Designing an antibody Fv against a Helicobacter DUF7768 protein

The starting design is an antibody Fv, with a heavy chain (HC) and a light chain (LC), modelled against a DUF7768 domain-containing protein from Helicobacter, possibly just one domain of it. Every structure and outcome here is a prediction, and none rests on a binding measurement.

Target sequence: MEEPKLICYVASPVKNILELENYTPKAWQRVMDMAESGCREVKERGYIPLSPVLLFAKVYCEEKQREEALKDGLALLAKCHCFYEVKSAYKSEGVAKEREVAIDLGLALLN

Starting design: VH: EVQLVESGGGLVQPGGSLRLSCAASEFIDDSYAMSWVRQAPGKGLEWVSVILYLDLTFYADSVKGRFTISRDSSKNTLYLQMNSLRAEDTAVYYCARKRLAGELEYWGQGTLVTVSS VL: DIQMTQPPSPLFASVGDRVTITCRASQSVRDRLAWYQQKPGKAPKLLIYKASNLKSGVPSRFSGSGSETEFTLTISSLQPDDFATYYCQQNFKLPWTFGQGTKVEIK

Predicted complex (target, then binder):
Amino acid sequence: MEEPKLICYVASPVKNILELENYTPKAWQRVMDMAESGCREVKERGYIPLSPVLLFAKVYCEEKQREEALKDGLALLAKCHCFYEVKSAYKSEGVAKEREVAIDLGLALLN
Amino acid sequence: EVQLVESGGGLVQPGGSLRLSCAASEFIDDSYAMSWVRQAPGKGLEWVSVILYLDLTFYADSVKGRFTISRDSSKNTLYLQMNSLRAEDTAVYYCARKRLAGELEYWGQGTLVTVSS
Amino acid sequence: DIQMTQPPSPLFASVGDRVTITCRASQSVRDRLAWYQQKPGKAPKLLIYKASNLKSGVPSRFSGSGSETEFTLTISSLQPDDFATYYCQQNFKLPWTFGQGTKVEIK
């Protein structure tokens, strides 16, 4: 049996996209598409992608659950080996903070 | 320009408990990382605990399970709850605010904790 | 845990000397290395972050260099205010660890 692949946390913007595009279904589709694109890139590089966006989208559905989703996402980040930030024109404080945590934990930054 | 002031240190017997506080002059919330660092008399610096973004917490092995870091953003205060204290916990305890990559940019003056019979 | 090793204390020097303090990590910490100055009865003060970046307000006679496992703090011309203990700290990976300190004393 080969060694298990390393797990890579895929960070992508959510709030910035939703706020700029008025929380429309199209804005949500763009959020999901970006997360999927990042996961495909990470998978193609030989890592197991882990996107809190894709994982939590249908479980943390309510606004009051947003803080819980962010905290649970960071708990997952702490279990990953690598960090990948989806390339985008959107500035995201959330992604920047996740990157700071990844650095503090010594995760390998793929980009 | 951030001022940090620790309090709550003192003399305590082994097995006892103590809660340290660190008051900040500027807003601290769950977006700032804060840390405790200690220095035993005549010794070097030892990292104790950190509270990161959204209150993700980590501890040195020597204190894990005995110490709890927390903060109250409404009071601009960082806490360290210390339980089951031991003689080797005797130190000056500093609170500090993290910069970007774990550098500790702002430090308080420290508060002395003495664990002795 | 990543161990940080500094040369033995004290390091004796005179005002005007070029002072060099080394710091060795037990494994690579990339550029995640900070230097602190501490005077008796005072809290440490950040001097250098990311191995070579001078914190705002720190005199330009201080500089840092190195990467991976070998790092150096240099004081180009020692001033009376520079007699203190200097600590290196890796912040690459928790637990963050400090060197044991190097005290610069008057010769």
């Amino acid at each position: 049996m080969e060694e298990p692949k390393l797990i890579c946390y895929v960070a992508s913007p959510v709030k910035n996209i939703l706020e700029l595009e008025n929380y429309t279904p199209k804005a949500w589709q763009r959020v999901m598409d970006m997360a999927e694109s990042g996961c495909r890139e990470v998978k193609e590089r030989g890592y197991i992608p882990l996107s809190p966006v894709l994982l939590f989208a249908k479980v943390y559905c309510e606004e009051k659950q947003r803080e819980e989703a962010l905290k649970d996402g960071l708990a997952l980040l702490a279990k990953c080996h690598c960090f990948y930030e989806v390339k985008s024109a959107y500035k995201s404080e959330g992604v920047a903070k996740e990157r700071e945590v990844a650095i503090d934990l010594g995760l390998a930054l793929l980009n | 320009e951030v001022q940090l002031v620790e309090s709550g240190g003192g003399l305590v017997q082994p097995g006892g408990s103590l809660r340290l506080s660190c008051a900040a002059s500027e807003f601290i919330d769950d977006s700032y990382a804060m840390s405790w660092v200690r220095q035993a008399p005549g010794k070097g610096l030892e990292w104790v605990s950190v509270i990161l973004y959204l209150d993700l917490t980590f501890y040195a092995d020597s204190v894990k399970g005995r110490f709890t870091i927390s903060r109250d953003s409404s009071k601009n205060t960082l806490y360290l709850q210390m339980n089951s204290l031991r003689a080797e916990d005797t130190a000056v305890y500093y609170c500090a605010r993290k910069r970007l990559a774990g550098e500790l940019e702002y430090w308080g003056q420290g508060t002395l904790v003495t664990v002795s019979s | 845990d990543i161990q940080m090793t500094q040369p033995p204390s004290p390091l004796f020097a005179s005002v005007g000397d070029r002072v060099t303090i080394t710091c060795r990590a037990s494994q690579s910490v990339r550029d995640r290395l900070a230097w602190y100055q501490q005077k008796p009865g005072k809290a440490p003060k950040l001097l250098i972050y990311k191995a070579s970046n001078l914190k705002s307000g720190v005199p330009s006679r201080f500089s840092g260099s190195g990467s991976e496992t070998e790092f150096t703090l240099t004081i180009s011309s020692l001033q009376p205010d520079d007699f203190a203990t200097y600590y290196c700290q890796q912040n690459f990976k928790l637990p963050w660890t400090f060197g044991q300190g190097t005290k610069v004393e008057i010769k």

Numbering runs sequentially along each chain, and residues without an HC or LC prefix belong to the target. The Fv sits on two helical stretches, one carrying L70, K71 and L74, the other running through K97 to L105 before a loop begins at G106.

In CDR-H2, HC Y53 lies against L74, K97 and V101, HC L54 against L70, K71 and L74, and HC F58 against L105. HC K98 in CDR-H3 forms a salt bridge with D104. In CDR-H1, the HC S31 backbone hydrogen-bonds to K97, while HC D30 lies near the like-charged E67. LC R32 rests on I103, LC W96 rests on D104, and LC F92 shares a backbone hydrogen bond with G106. Each mutant is compared with its parent, the best design up to that point.

1. What does LC K93R do in CDR-L3? It brings a large predicted loss. The lysine only grazes L105, yet with arginine the complex cannot be modelled with confidence. The charge is conserved, and so light a contact does not explain the result. The parent stays.

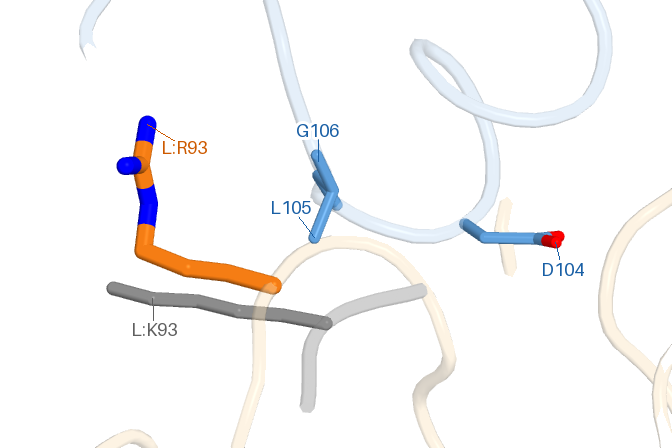
LC K93R near target D104, L105 and G106, with the old side chain in gray, the new one in orange and target residues in blue. These views use one predicted model apiece and draw its polar contacts as dashes; the text counts only contacts that most of the models share.

2. How does LC L94P fare next door? It outperforms the parent in silico. Leucine only brushes D104 and L105, whereas proline sits against L105, and LC F92 now packs against G106. Proline restricts the backbone, so it may hold CDR-L3 in a shape that suits the end of the target helix. This mutant becomes the parent.

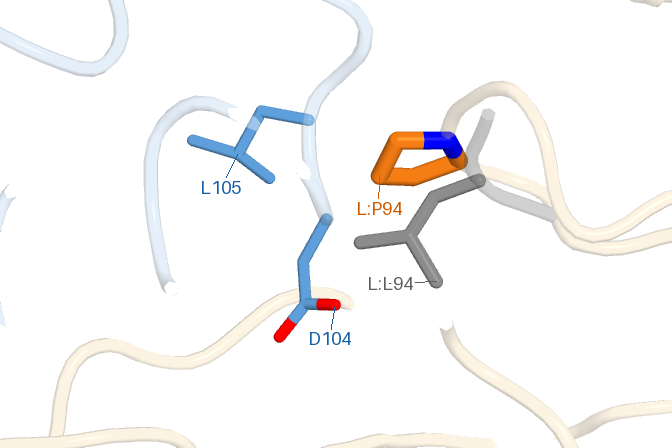
LC L94P beside target D104 and L105.

3. What does LC K93R do with that proline in place? The score is essentially unchanged. Lysine skims D104, L105 and G106; arginine packs against L105, but HC L100 loses its contact with E100, perhaps an even trade. The mutation is not kept, though it shows that one substitution can behave very differently when its neighbor changes.

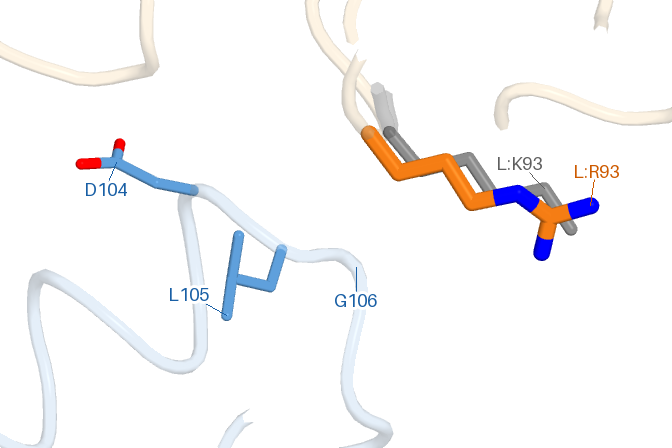
LC K93R with target D104, L105 and G106.

4. And LC K93I at the same position? This mutant is far inferior by the score. The lysine's light contacts give way to a complex with no reliable placement. Isoleucine removes the charge and branches close to the backbone, either of which might disturb the loop, but there are no new contacts to check this against. The lysine stays.

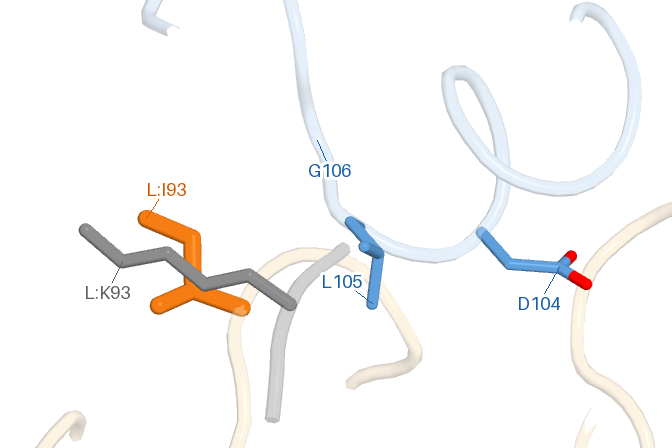
LC K93I overlaid on the parent's pose, near target D104, L105 and G106.

5. What follows from LC F92H, also in CDR-L3? The prediction is about level with the parent. Histidine keeps both the backbone hydrogen bond and the packing with G106. A bond between backbones needs no particular side chain, which probably explains why a smaller, more polar ring serves equally well. Phenylalanine is retained.

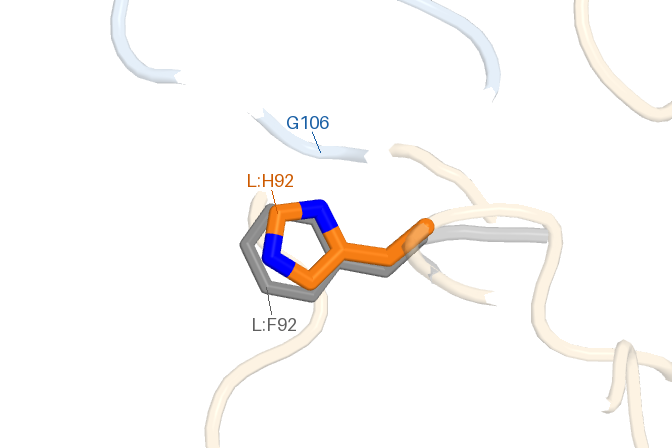
LC F92H next to target G106.

6. Does HC L104I in CDR-H3 make a difference? It gives a predicted gain. Neither side chain makes steady contact with the target, but HC A101 now packs against E100 and I103. The effect seems indirect: the differently branched side chain may settle CDR-H3 so that another part of it meets the helix. The mutation is carried forward.

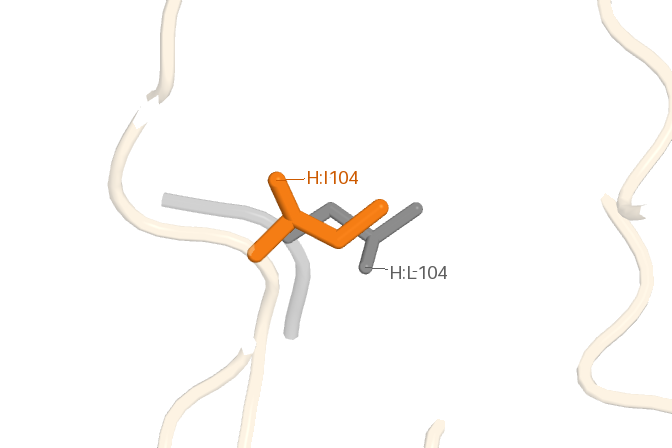
HC L104I, with no target residue close enough to be drawn.

7. How does HC L100K compare, in the same loop? It underperforms in silico. Leucine packs against E100, while lysine barely reaches E100 and D104 and forms no salt bridge. HC A101 also loses its packing on E100 and its backbone hydrogen bond to D104, although LC W96 gains contact with L105. Close packing appears to matter more here than an opposite charge, and the leucine stays.

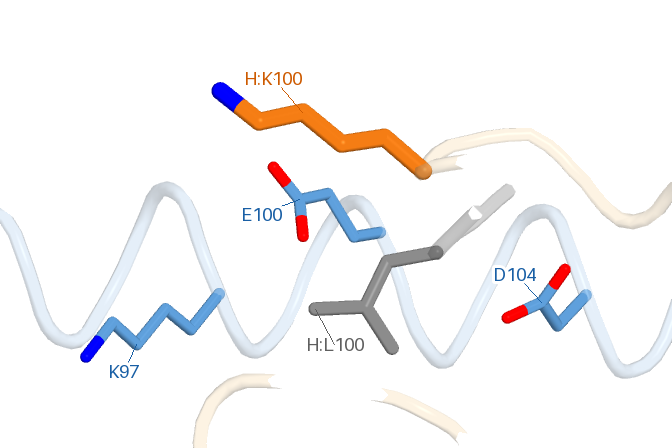
HC L100K among target K97, E100 and D104.

8. What happens with HC L52H in CDR-H2? The result is a large predicted loss. Leucine lightly touches V101, D104 and L105, and with histidine no dependable pose emerges. A rigid, polar ring may fit poorly beside this partly hydrophobic patch, or may upset the loop itself. The parent is unchanged.

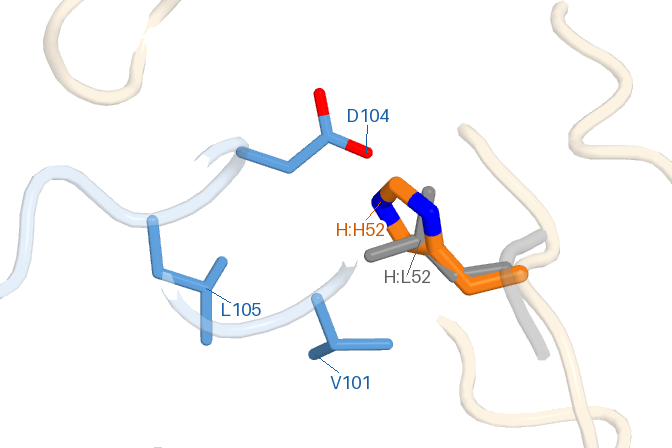
HC L52H overlaid on the parent's pose, near target V101, D104 and L105.

9. How does CDR-L1 respond to LC R32Y? The mutant falls far below the parent by the score. Arginine lies against I103, whereas the tyrosine mutant cannot be placed confidently. The ring may be unable to follow the path of arginine's long, flexible chain, or the missing charge may matter. It is not kept.

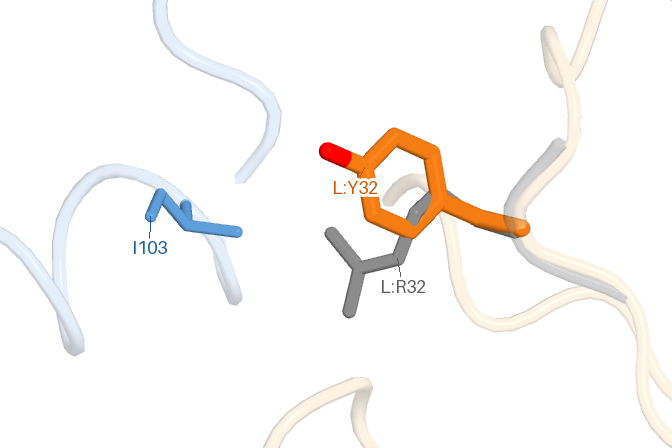
LC R32Y overlaid on the parent's pose, near target I103.

10. What comes of LC P94V, back in CDR-L3? It underperforms badly in silico. Valine still packs against L105 and adds a backbone hydrogen bond with D104, and the HC S31 backbone bonds to K97. However, HC A101 comes away from E100 and I103. With both leucine and valine inferior to proline, the constrained backbone looks more useful than extra hydrogen bonds. Proline stays.

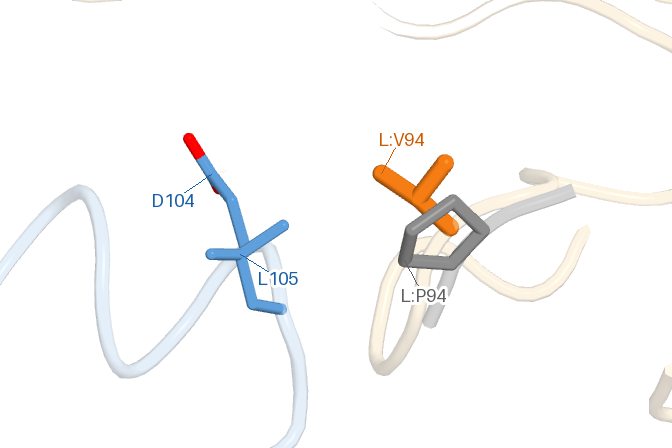
LC P94V beside target D104 and L105.

11. What is the effect of HC L54Y in CDR-H2? A large loss is predicted. Tyrosine keeps leucine's contacts with L70 and L74 and adds K71, while HC L56 reaches A78. Yet HC Y53 loses its packing on L74, HC A101 on E100, and LC F92 on G106. The bulkier ring seems to gain locally while loosening the fit elsewhere, and it is dropped.

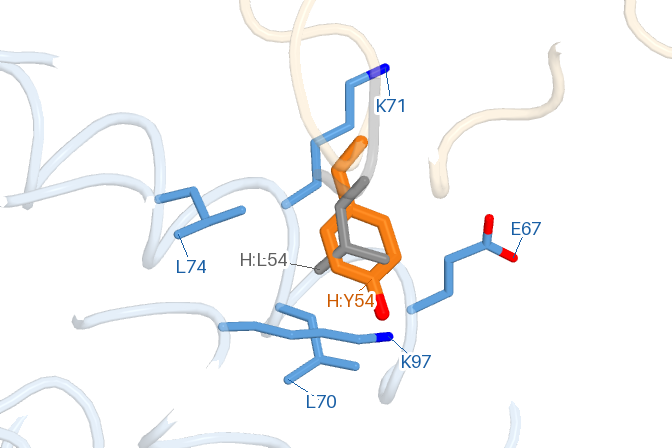
HC L54Y among target E67, L70, K71, L74 and K97.

12. What about LC R32M in CDR-L1? It is much inferior by the score. Methionine holds no steady target contact where arginine packs against I103, the Fv shifts, and HC L100 leaves E100. Since methionine and tyrosine both fare poorly, flexibility or hydrophobicity alone seems insufficient, and arginine's reach or charged tip may be needed. The arginine remains.

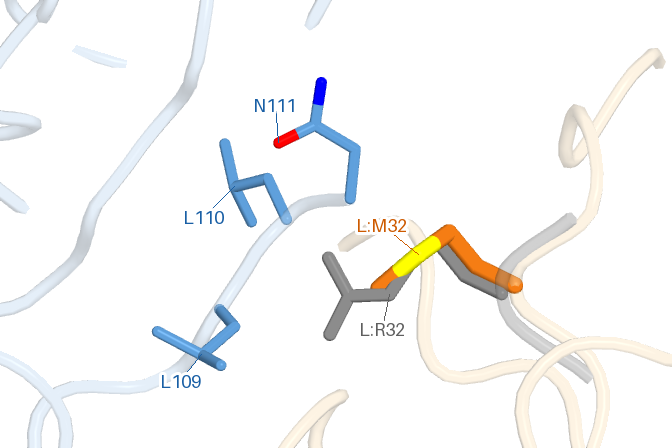
LC R32M with the parent overlaid on the mutant's pose, near target L109, L110 and N111.

13. Where does LC W96F in CDR-L3 lead? It leads to a predicted gain. Tryptophan packs against D104 and hydrogen-bonds to its backbone. Phenylalanine keeps the packing but cannot make the bond, and LC K93 now settles against L105. The smaller ring may let the loop seat more closely, outweighing the lost bond. This mutant is the new parent.

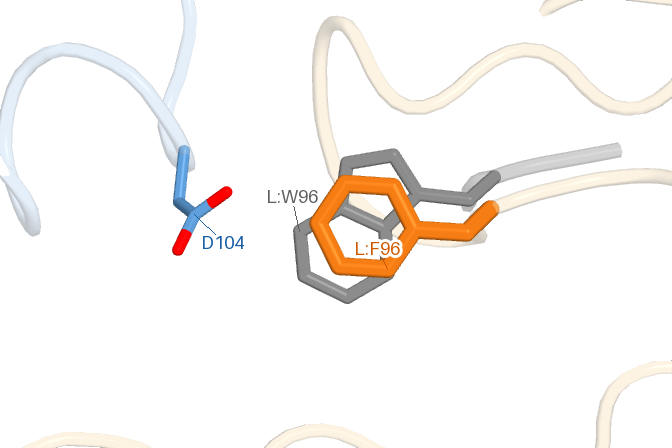
LC W96F against target D104.

14. How does HC F58A play out in CDR-H2? The mutant heavily underperforms in silico. Phenylalanine covers L105, whereas alanine only grazes D104. The Fv shifts, bringing HC L52 onto L105 and HC L56 onto A78 and L105, but HC L54 leaves L70 and LC F92 loses both its bond and its packing with G106. The ring probably helps fix the whole orientation, and it is retained.

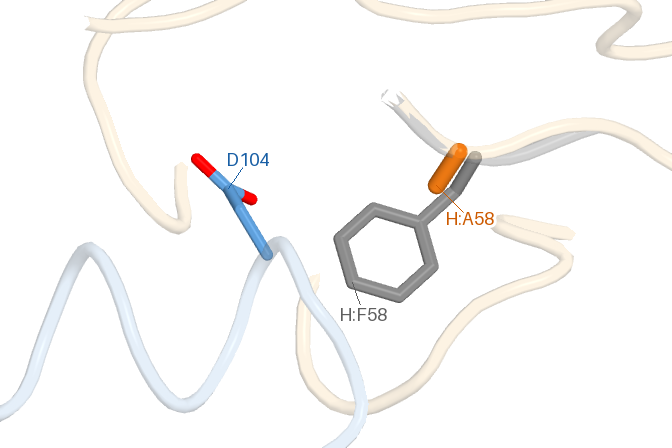
HC F58A with the parent overlaid on the mutant's pose, near target D104.

15. What does HC Y53H do in that loop? It causes a large predicted loss. Tyrosine spans L74, K97 and V101, linking the two helical stretches. Histidine keeps no steady contact, and the Fv moves. Its smaller, more polar ring probably cannot cover this largely nonpolar surface. Tyrosine stays.

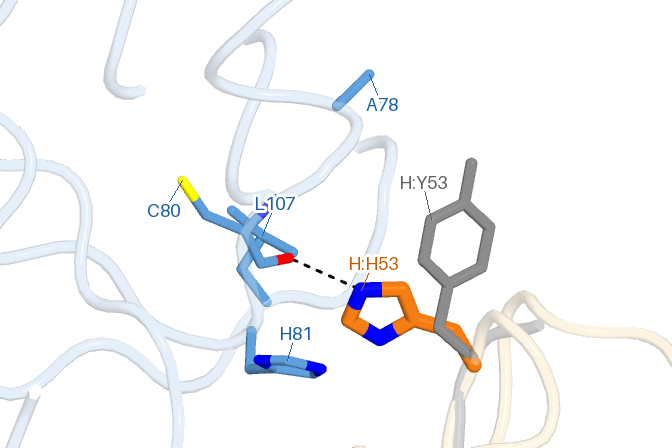
HC Y53H with the parent overlaid on the mutant's pose, near target A78, C80, H81 and L107.

16. How does HC S31D fare in CDR-H1? It roughly ties with the parent by the score. Serine hardly touches K97, while aspartate forms a salt bridge with it, and HC L54 picks up K71. The cost of stripping water from the charges may cancel the benefit of pairing them. The mutation is not carried forward.

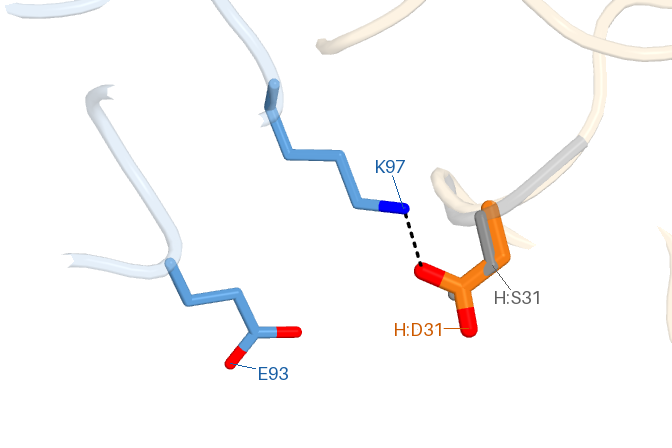
HC S31D near target E93 and K97.

The best design overall is mutant 13, which combines HC L104I + LC L94P + LC W96F. It is far superior to the start by the score, and its interface is predicted with confidence.

Final design: VH: EVQLVESGGGLVQPGGSLRLSCAASEFIDDSYAMSWVRQAPGKGLEWVSVILYLDLTFYADSVKGRFTISRDSSKNTLYLQMNSLRAEDTAVYYCARKRLAGEIEYWGQGTLVTVSS VL: DIQMTQPPSPLFASVGDRVTITCRASQSVRDRLAWYQQKPGKAPKLLIYKASNLKSGVPSRFSGSGSETEFTLTISSLQPDDFATYYCQQNFKPPFTFGQGTKVEIK

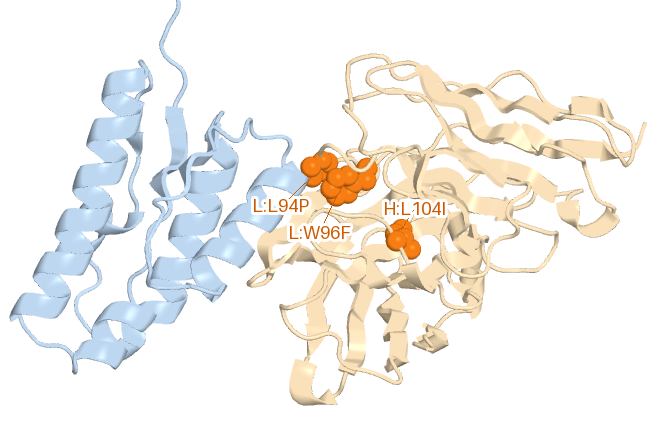
The final complex, with the target in pale blue, the binder in pale orange and the side chains that differ from the start as orange spheres.

What does this target want from a binder? The predictions favor well-fitted nonpolar packing across its helices: tyrosine at HC 53 over L74, K97 and V101, leucine at HC 54 on L70 and L74, and phenylalanine at HC 58 on L105. Around D104 they favor leucine at HC 52 and phenylalanine at LC 96. The salt bridge from HC K98 to D104 is present in both the starting and final designs, though no mutant tests it.

Loop shape appears to count too. Proline at LC 94 and lysine at LC 93 sit against L105, while LC 92 bonds to G106 through its backbone and accepts either ring tried. Isoleucine at HC 104 seems to help HC A101 meet the helix, alongside HC L100 on E100. Arginine is favored at LC 32, even though its contact with I103 is not a clear feature of the final model.

The predictions argue against shrinking the CDR-H2 aromatics, histidine at HC 52, tyrosine at HC 54, isoleucine at LC 93, and giving up the proline at LC 94. Charges placed opposite E100 or K97 bring no predicted gain, and a new contact is best judged by what the rest of the interface keeps.